Student: The target is the protein with UniProt accession Q9FT69.

Target sequence: LSTWVAHKDCLVLAATGSGKSLCFQIPALLTGKVVVVISPLISLMHDQCLKLSRHKVSACFLGSGQLDNCIEEKAMQGMYQIIYVCPETVVRLIKPLQKLAKTHGIALFAIDEAHCVSKWGHDFRPHYRKLSVLRENFCASNLEFLEYDVPIMALTATATVNVQEDILESLHLSKET

Starting nanobody: QLQLVETGGGLVKPGGSLRLSCVVSGFTFSHYAMAWVRQAPGKELEWVSGISPSGGRIYYKDSVKGRFTISTDNAKNTLYLQMSSLKPEDTAVYYCARYSKDWTRTMFDYWGQGTQVTVSS

Co-folded model of the target and the binder:
């Protein structure tokens, strides 16, 4: 949590069920800014949104599995504190997300299941390789309204050294956990 | 008086089949997306499958894809979940739920009381 307050990227290594989702949920609640979470599975996104809904936190997901066509427009208007999005969809939404960052602020991008970027792991997902665009499109040098880069938080339970290194390199993360 | 009533649960051996039904009243069934959500003992709620109001878009949790089939019968105002190749890990209370049209307040605005499915040798 201290890393995102200092506006730095980080890699969070935490076992499933250890509460790692709180690492990105708390910044949304504390800042009032939007947190965008990249997740690989529609079922995970559903479950997280359901959990947040029961705790009265406004959340949605975008992309495959979304049955309501109006949700994306509402999300880009800042109606949800936490937006879950699949990797291919976030790439499509870069420009709308830049507008959201200007109008409501984005506290951080969380890349959940970040090991999916690595060919060294058994759960490789090619669209995760494209997520380096987040750094490129949400840095202060490219967006005049930003005081500092939007932090990127990568999260995974998988801990091998090769996977960790691949995550940092592929996502262009500037700091280590 | 909006109601969602699940039936069809029970005890079944691994590899067996069950069909869950959810009969709805008090709203225009064909205007809402619907889901099946389950809760195993001591676990959190888990989304299983969702279906659009038209029935044209259907999604499943990966672990049930190919084994479970969600469907609707608009004439009977009934949502179904056909479950086959059941495994012990499918043991849970199964709820039908209606997706809200306003997710700023809640994701699912109405829930049934649930039906128990137990998969055990």
């Amino acid at each position: 949590l201290s890393t995102w307050v200092a506006h730095k990227d980080c890699l969070v290594l935490a076992a499933t069920g250890s509460g790692k989702s709180l690492c990105f949920q708390i910044p949304a609640l504390l800042t009032g800014k939007v947190v965008v979470v990249i997740s690989p599975l529609i079922s995970l996104m559903h479950d997280q949104c359901l959990k947040l809904s029961r705790h009265k936190v406004s959340a949605c997901f975008l992309g495959s599995g979304q049955l309501d066509n109006c949700i994306e427009e509402k999300a880009m208007q800042g109606m949800y504190q936490i937006i879950y999005v699949c990797p291919e969809t976030v790439v499509r939404l870069i420009k709308p997300l830049q507008k959201l960052a200007k109008t409501h602020g984005i506290a951080l991008f969380a890349i959940d299941e970040a090991h999916c970027v690595s060919k060294w792991g058994h759960d490789f997902r090619p669209h995760y390789r494209k997520l380096s665009v987040l750094r490129e499109n949400f840095c202060a040098s490219n967006l005049e309204f930003l005081e500092y880069d939007v932090p990127i938080m990568a999260l995974t339970a998988t801990a091998t050294v090769n996977v960790q290194e691949d995550i940092l390199e592929s996502l262009h993360l500037s700091k280590e956990t | 008086q909006l109601q969602l009533v699940e039936t069809g649960g029970g005890l079944v051996k691994p590899g067996g089949s069950l069909r869950l039904s959810c009969v709805v009243s008090g709203f225009t069934f064909s205007h809402y997306a619907m889901a099946w959500v389950r809760q195993a003992p001591g676990k959190e709620l888990e989304w299983v499958s969702g279906i659009s109001p038209s029935g044209g878009r259907i999604y499943y949790k990966d672990s049930v894809k190919g084994r479970f089939t969600i469907s609707t019968d608009n004439a009977k105002n009934t949502l179904y979940l056909q479950m086959s190749s059941l495994k012990p890990e499918d043991t849970a209370v199964y709820y039908c739920a209606r997706y809200s049209k306003d997710w700023t307040r809640t994701m699912f605005d109405y829930w049934g009381q649930g039906t128990q499915v137990t998969v055990s040798s």

All structures and binding effects here come from predictions of the complex, not from measurements.

What does K101R+R105K+F108M do in the first trial?

Tutor: Predicted binding is about the same, so the starting design remains the current lead. Binder Phe108 rests against target Leu50, which methionine only grazes. Binder positions 101 and 105 make little or no contact either way.

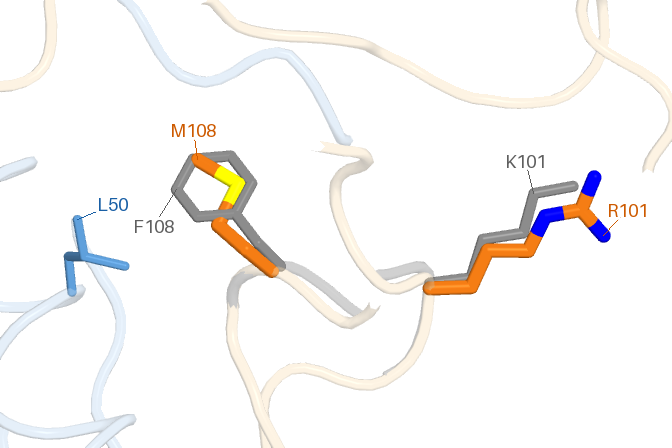
K101R+F108M near target Leu50, with old side chains gray, new ones orange and target residues blue. Here and below, any dashes link polar atoms that lie close in one sampled model; the text follows the consensus of the predictions, so the two can differ.

Student: And H31S+A33N+G50D?

Tutor: No real change is expected, and the swaps are dropped. In the binder, Asp50 gains a hydrogen bond to target His46, Asn33 touches target Leu67 as alanine did, and position 31 stays out of contact. Some packing is lost elsewhere, perhaps offsetting the gains.

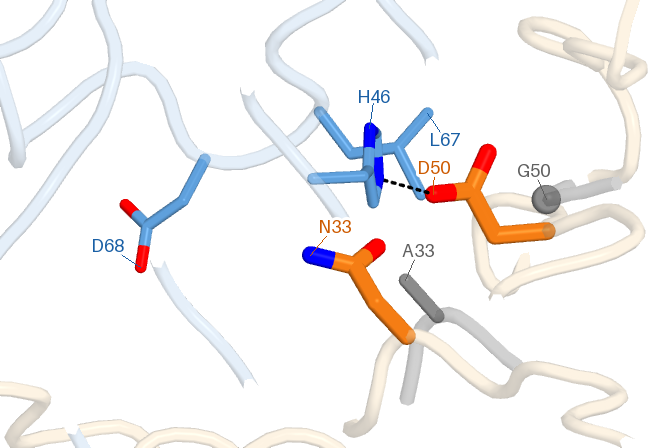
A33N+G50D with target His46, Leu67 and Asp68.

Student: What about Y110V?

Tutor: It is predicted to be neutral and is not kept. Neither side chain at this CDR3 position makes lasting contact with the target.

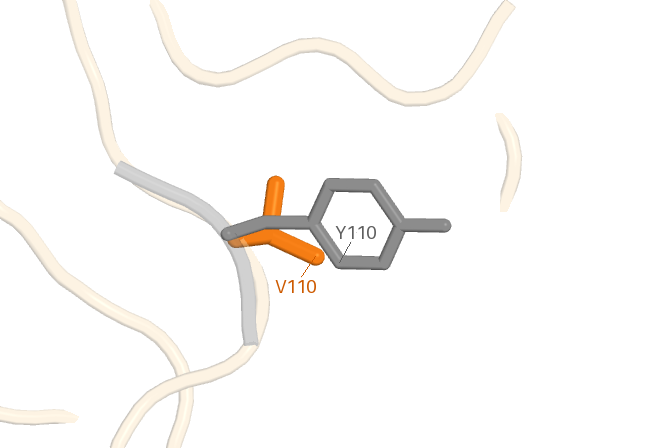
Y110V, with no target residue close enough to draw.

Student: What does A33N do alone?

Tutor: It is expected to help slightly, giving a new current lead. This CDR1 residue still sits against target Leu67 and now hydrogen-bonds to its backbone, which alanine's methyl group cannot do. That may explain the gain, though binder Glu44 loses its salt bridge to target Lys51.

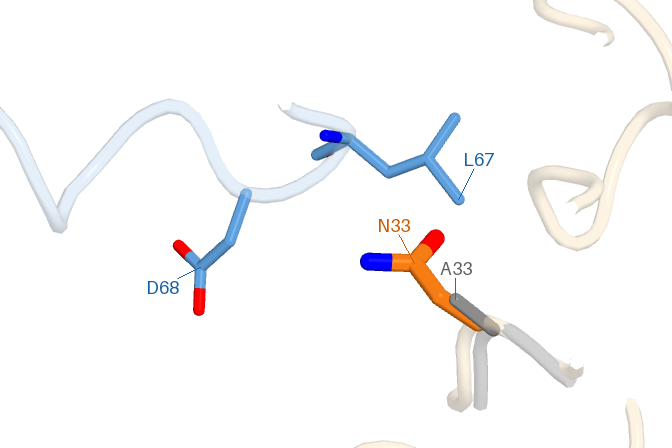
A33N beside target Leu67 and Asp68.

Student: How does N33A+R105N fare?

Tutor: The pair is predicted to diminish binding, so Asn33 stays. Alanine gives up the bond to target Leu67, while binder position 105 merely brushes target Ser53 before and after. Position 33 is the likelier cause.

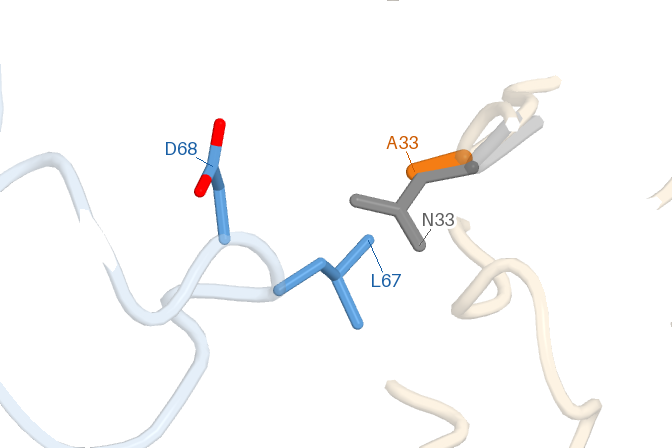
N33A beside target Leu67 and Asp68.

Student: And K101A+F108W?

Tutor: This is expected to hurt greatly and is discarded. In the current lead, the Lys101 contact with target Lys74 is a backbone hydrogen bond, and Phe108 lies against target Leu50. The variant cannot be placed reliably on the target, so no new contacts explain the loss, and neither swap can be singled out.

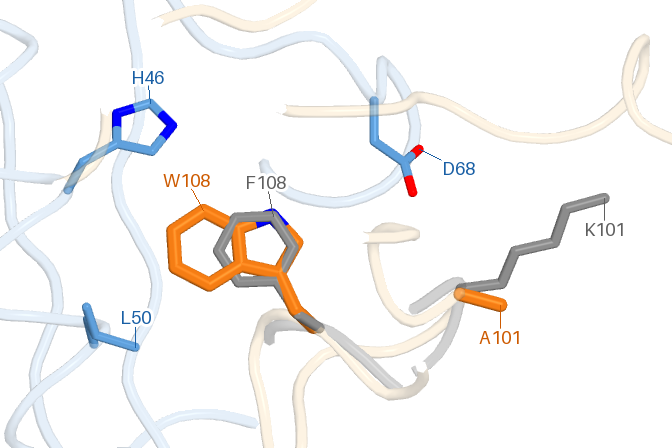
K101A+F108W with target His46, Leu50 and Asp68.

Student: What happens with N33A+F108Y?

Tutor: Binding is predicted to diminish, and the current lead stands. Binder Tyr108 meets target Leu50 as phenylalanine did, but Ala33 again lacks the bond to target Leu67. That points toward position 33 without clearing tyrosine.

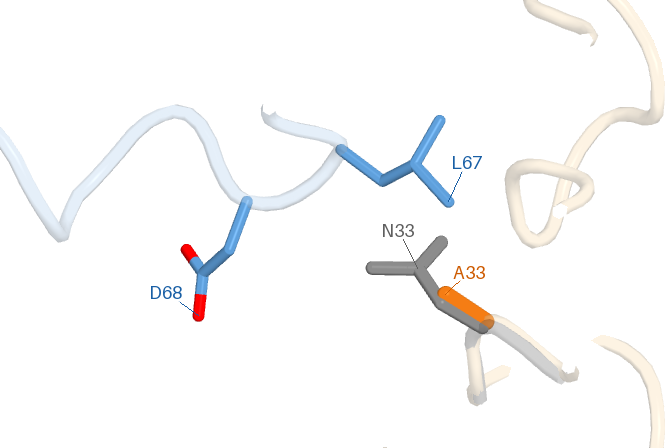
N33A with target Leu67 and Asp68.

Student: How about H31S+G50S+K101R+R105K?

Tutor: Together they are predicted to boost binding, and all four enter the current lead. Binder Ser50 lightly touches target His46 and Leu67, and binder Phe108 gains packing against His46. Binder Ser31 and Lys105 make no stable contact. Yet hydrogen bonds disappear from binder positions 33, 47 and 101, so the contacts do not readily explain the gain.

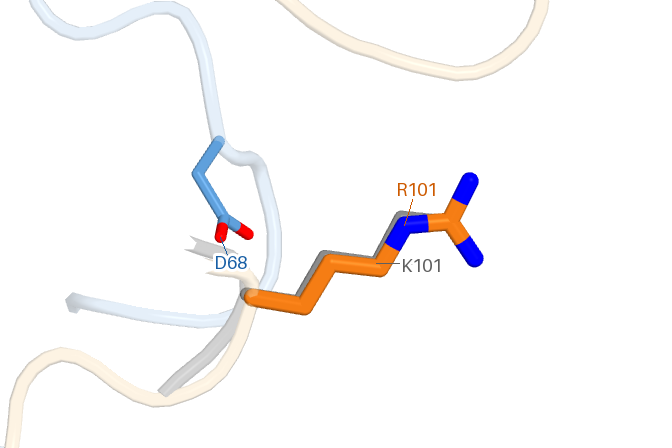
K101R near target Asp68.

Student: What comes of I51W+Y59S+W103Y+T104F+F108V?

Tutor: That set is expected to hurt and is left behind. Binder Trp103 lay against target Cys60, Phe61, Ile71 and Tyr80. Tyrosine keeps only Tyr80 of those, moving toward target Asp68, Lys74 and Met79. Binder Ser59 loosens contact with target Gly65 and Leu67, binder Val108 leaves target His46 and Leu50, and binder Phe104 loses target Tyr80. Binder position 51 stays marginal. Reduced aromatic packing is a plausible cause, but no swap is isolated.

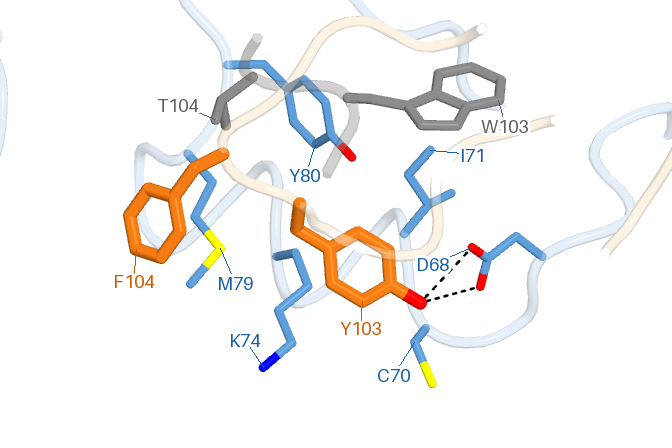
W103Y+T104F near target Asp68, Ile71, Lys74, Met79 and Tyr80, with the old binder laid onto the new pose.

Student: And S31R+K65Q+R101K?

Tutor: Expected binding hardly shifts, so the current lead stays. Binder positions 31 and 65 remain off the interface, and either basic residue at 101 only skims target Asp68 and Lys74.

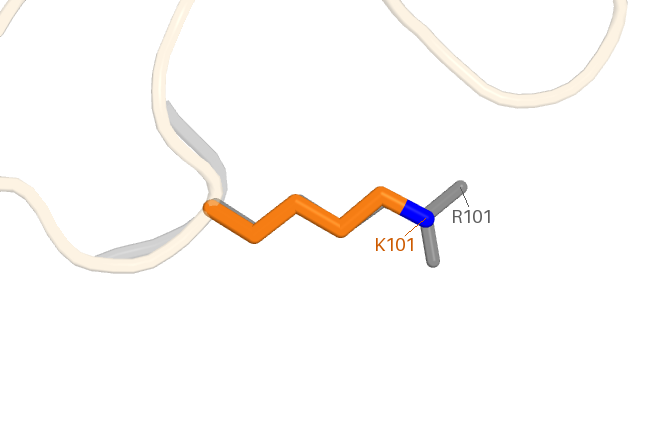
R101K, with no target residue near enough to show.

Student: What does S31Y+S54K+K61R+K65Q+R101K do?

Tutor: This combination is predicted to boost binding and becomes the current lead. In the binder's framework, Lys61 scarcely reached target Ser43; arginine packs against it and forms a salt bridge with target Asp47. Its broad, charged guanidinium group suits a carboxylate. The other swaps make little or no contact, so Arg61 is the visible candidate, though this trial cannot assign credit.

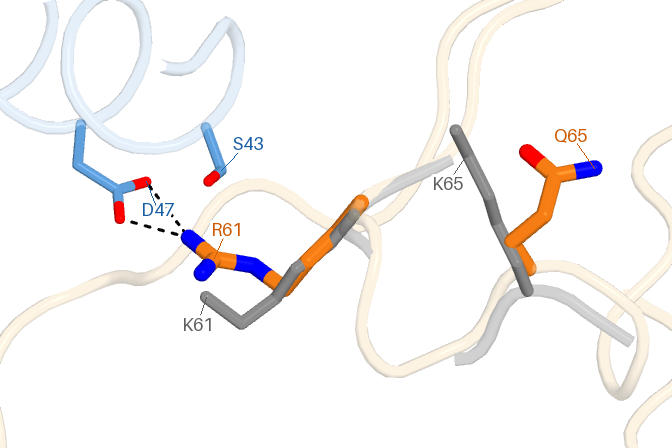
K61R+K65Q with target Ser43 and Asp47.

Student: What about S50E+Y59N?

Tutor: They are expected to hurt, and neither is kept. Binder Glu50 gains a hydrogen bond to target His46 while binder Tyr99 loses its own, suggesting competition. Binder Asn59 touches target Ile42 and bonds to the backbone of target Gly65, but gives up tyrosine's packing against target Leu67. New polar contacts may not repay those losses.

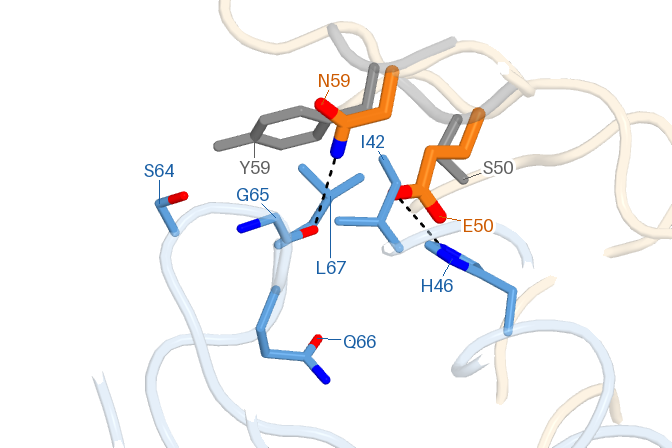
S50E+Y59N with target Ile42, His46, Gly65 and Leu67.

Student: And W103Q?

Tutor: It is predicted to diminish binding, though with some doubt, so tryptophan stays. Glutamine retains contact with target Ile71 but loses Cys60, Phe61, Gln66 and Tyr80. A smaller, polar side chain seems to cover this largely hydrophobic patch poorly, despite gains nearby, including a salt bridge from binder Asp102 to target Lys74.

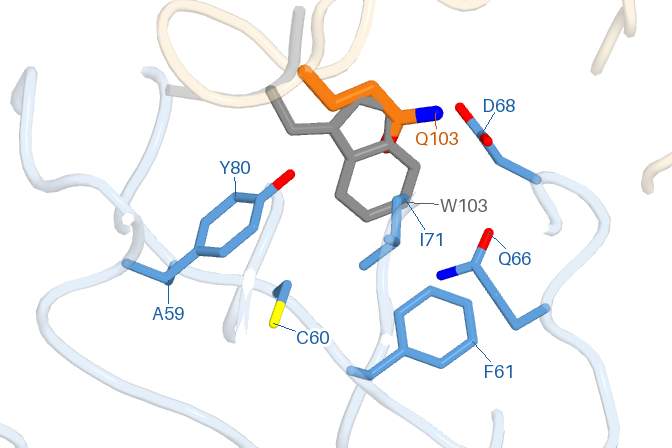
W103Q among target Cys60, Phe61, Gln66, Ile71 and Tyr80.

Student: How does Y31S+R61K+K105R compare?

Tutor: Little difference in binding is predicted, and the current lead holds. Binder positions 31 and 105 stay out of contact, while Lys61 loses the salt bridge to target Asp47. Binder Tyr59 gains a hydrogen bond to the backbone of target Ser64, which might compensate. Either way, Arg61 does not look essential.

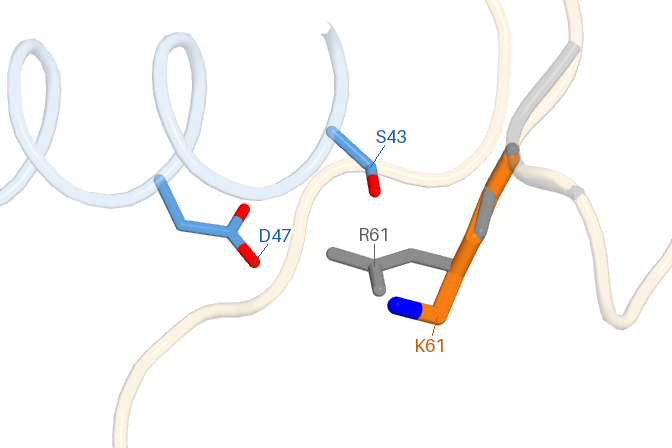
R61K beside target Ser43 and Asp47.

Student: Which design is best overall?

Tutor: The one from the eleventh trial, which is predicted to bind far better than the start. It carries H31Y+A33N+G50S+S54K+K61R+K65Q+R105K.

Final sequence: QLQLVETGGGLVKPGGSLRLSCVVSGFTFSYYNMAWVRQAPGKELEWVSSISPKGGRIYYRDSVQGRFTISTDNAKNTLYLQMSSLKPEDTAVYYCARYSKDWTKTMFDYWGQGTQVTVSS

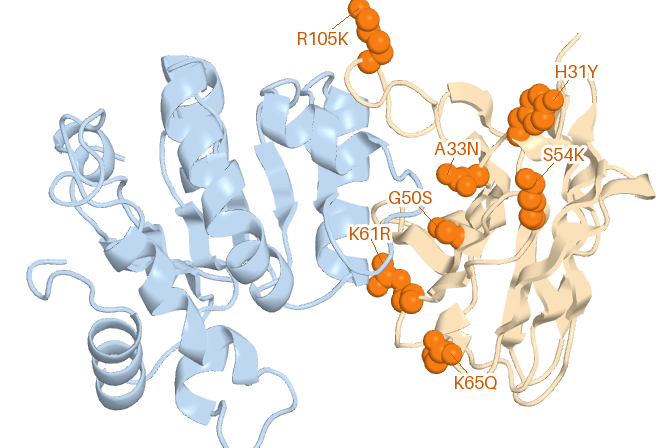
The final complex, with the target pale blue, the binder pale orange and side chains that differ from the start as orange spheres.

Student: What does this target want from a binder?

Tutor: The predictions favor broad hydrophobic packing edged with polar contacts. Binder Trp103 covers the target patch around Phe61, Ile71 and Tyr80. Binder Leu45, Met107, Phe108 and Trp111 surround target Leu50, while binder Trp47 and Tyr99 meet target His46. Target Leu67 is held by binder Asn33, Arg57 and Tyr59. Binder Glu44 and Arg61 pair with target Lys51 and Asp47, and binder Thr106 bonds to target Ser53. Many of these positions were never varied, so their roles rest on modelled contacts alone.

Among those varied, the predictions favor tryptophan at 103, tyrosine at 59, asparagine over alanine at 33, and a small residue at 50. Phenylalanine suits 108, with methionine apparently tolerated, and either arginine or lysine can serve at 61. They argue against shrinking the aromatics at 59 and 103, combining Ala101 with Trp108, or trading established packing for extra hydrogen bonds, though most of that evidence comes from swaps made together.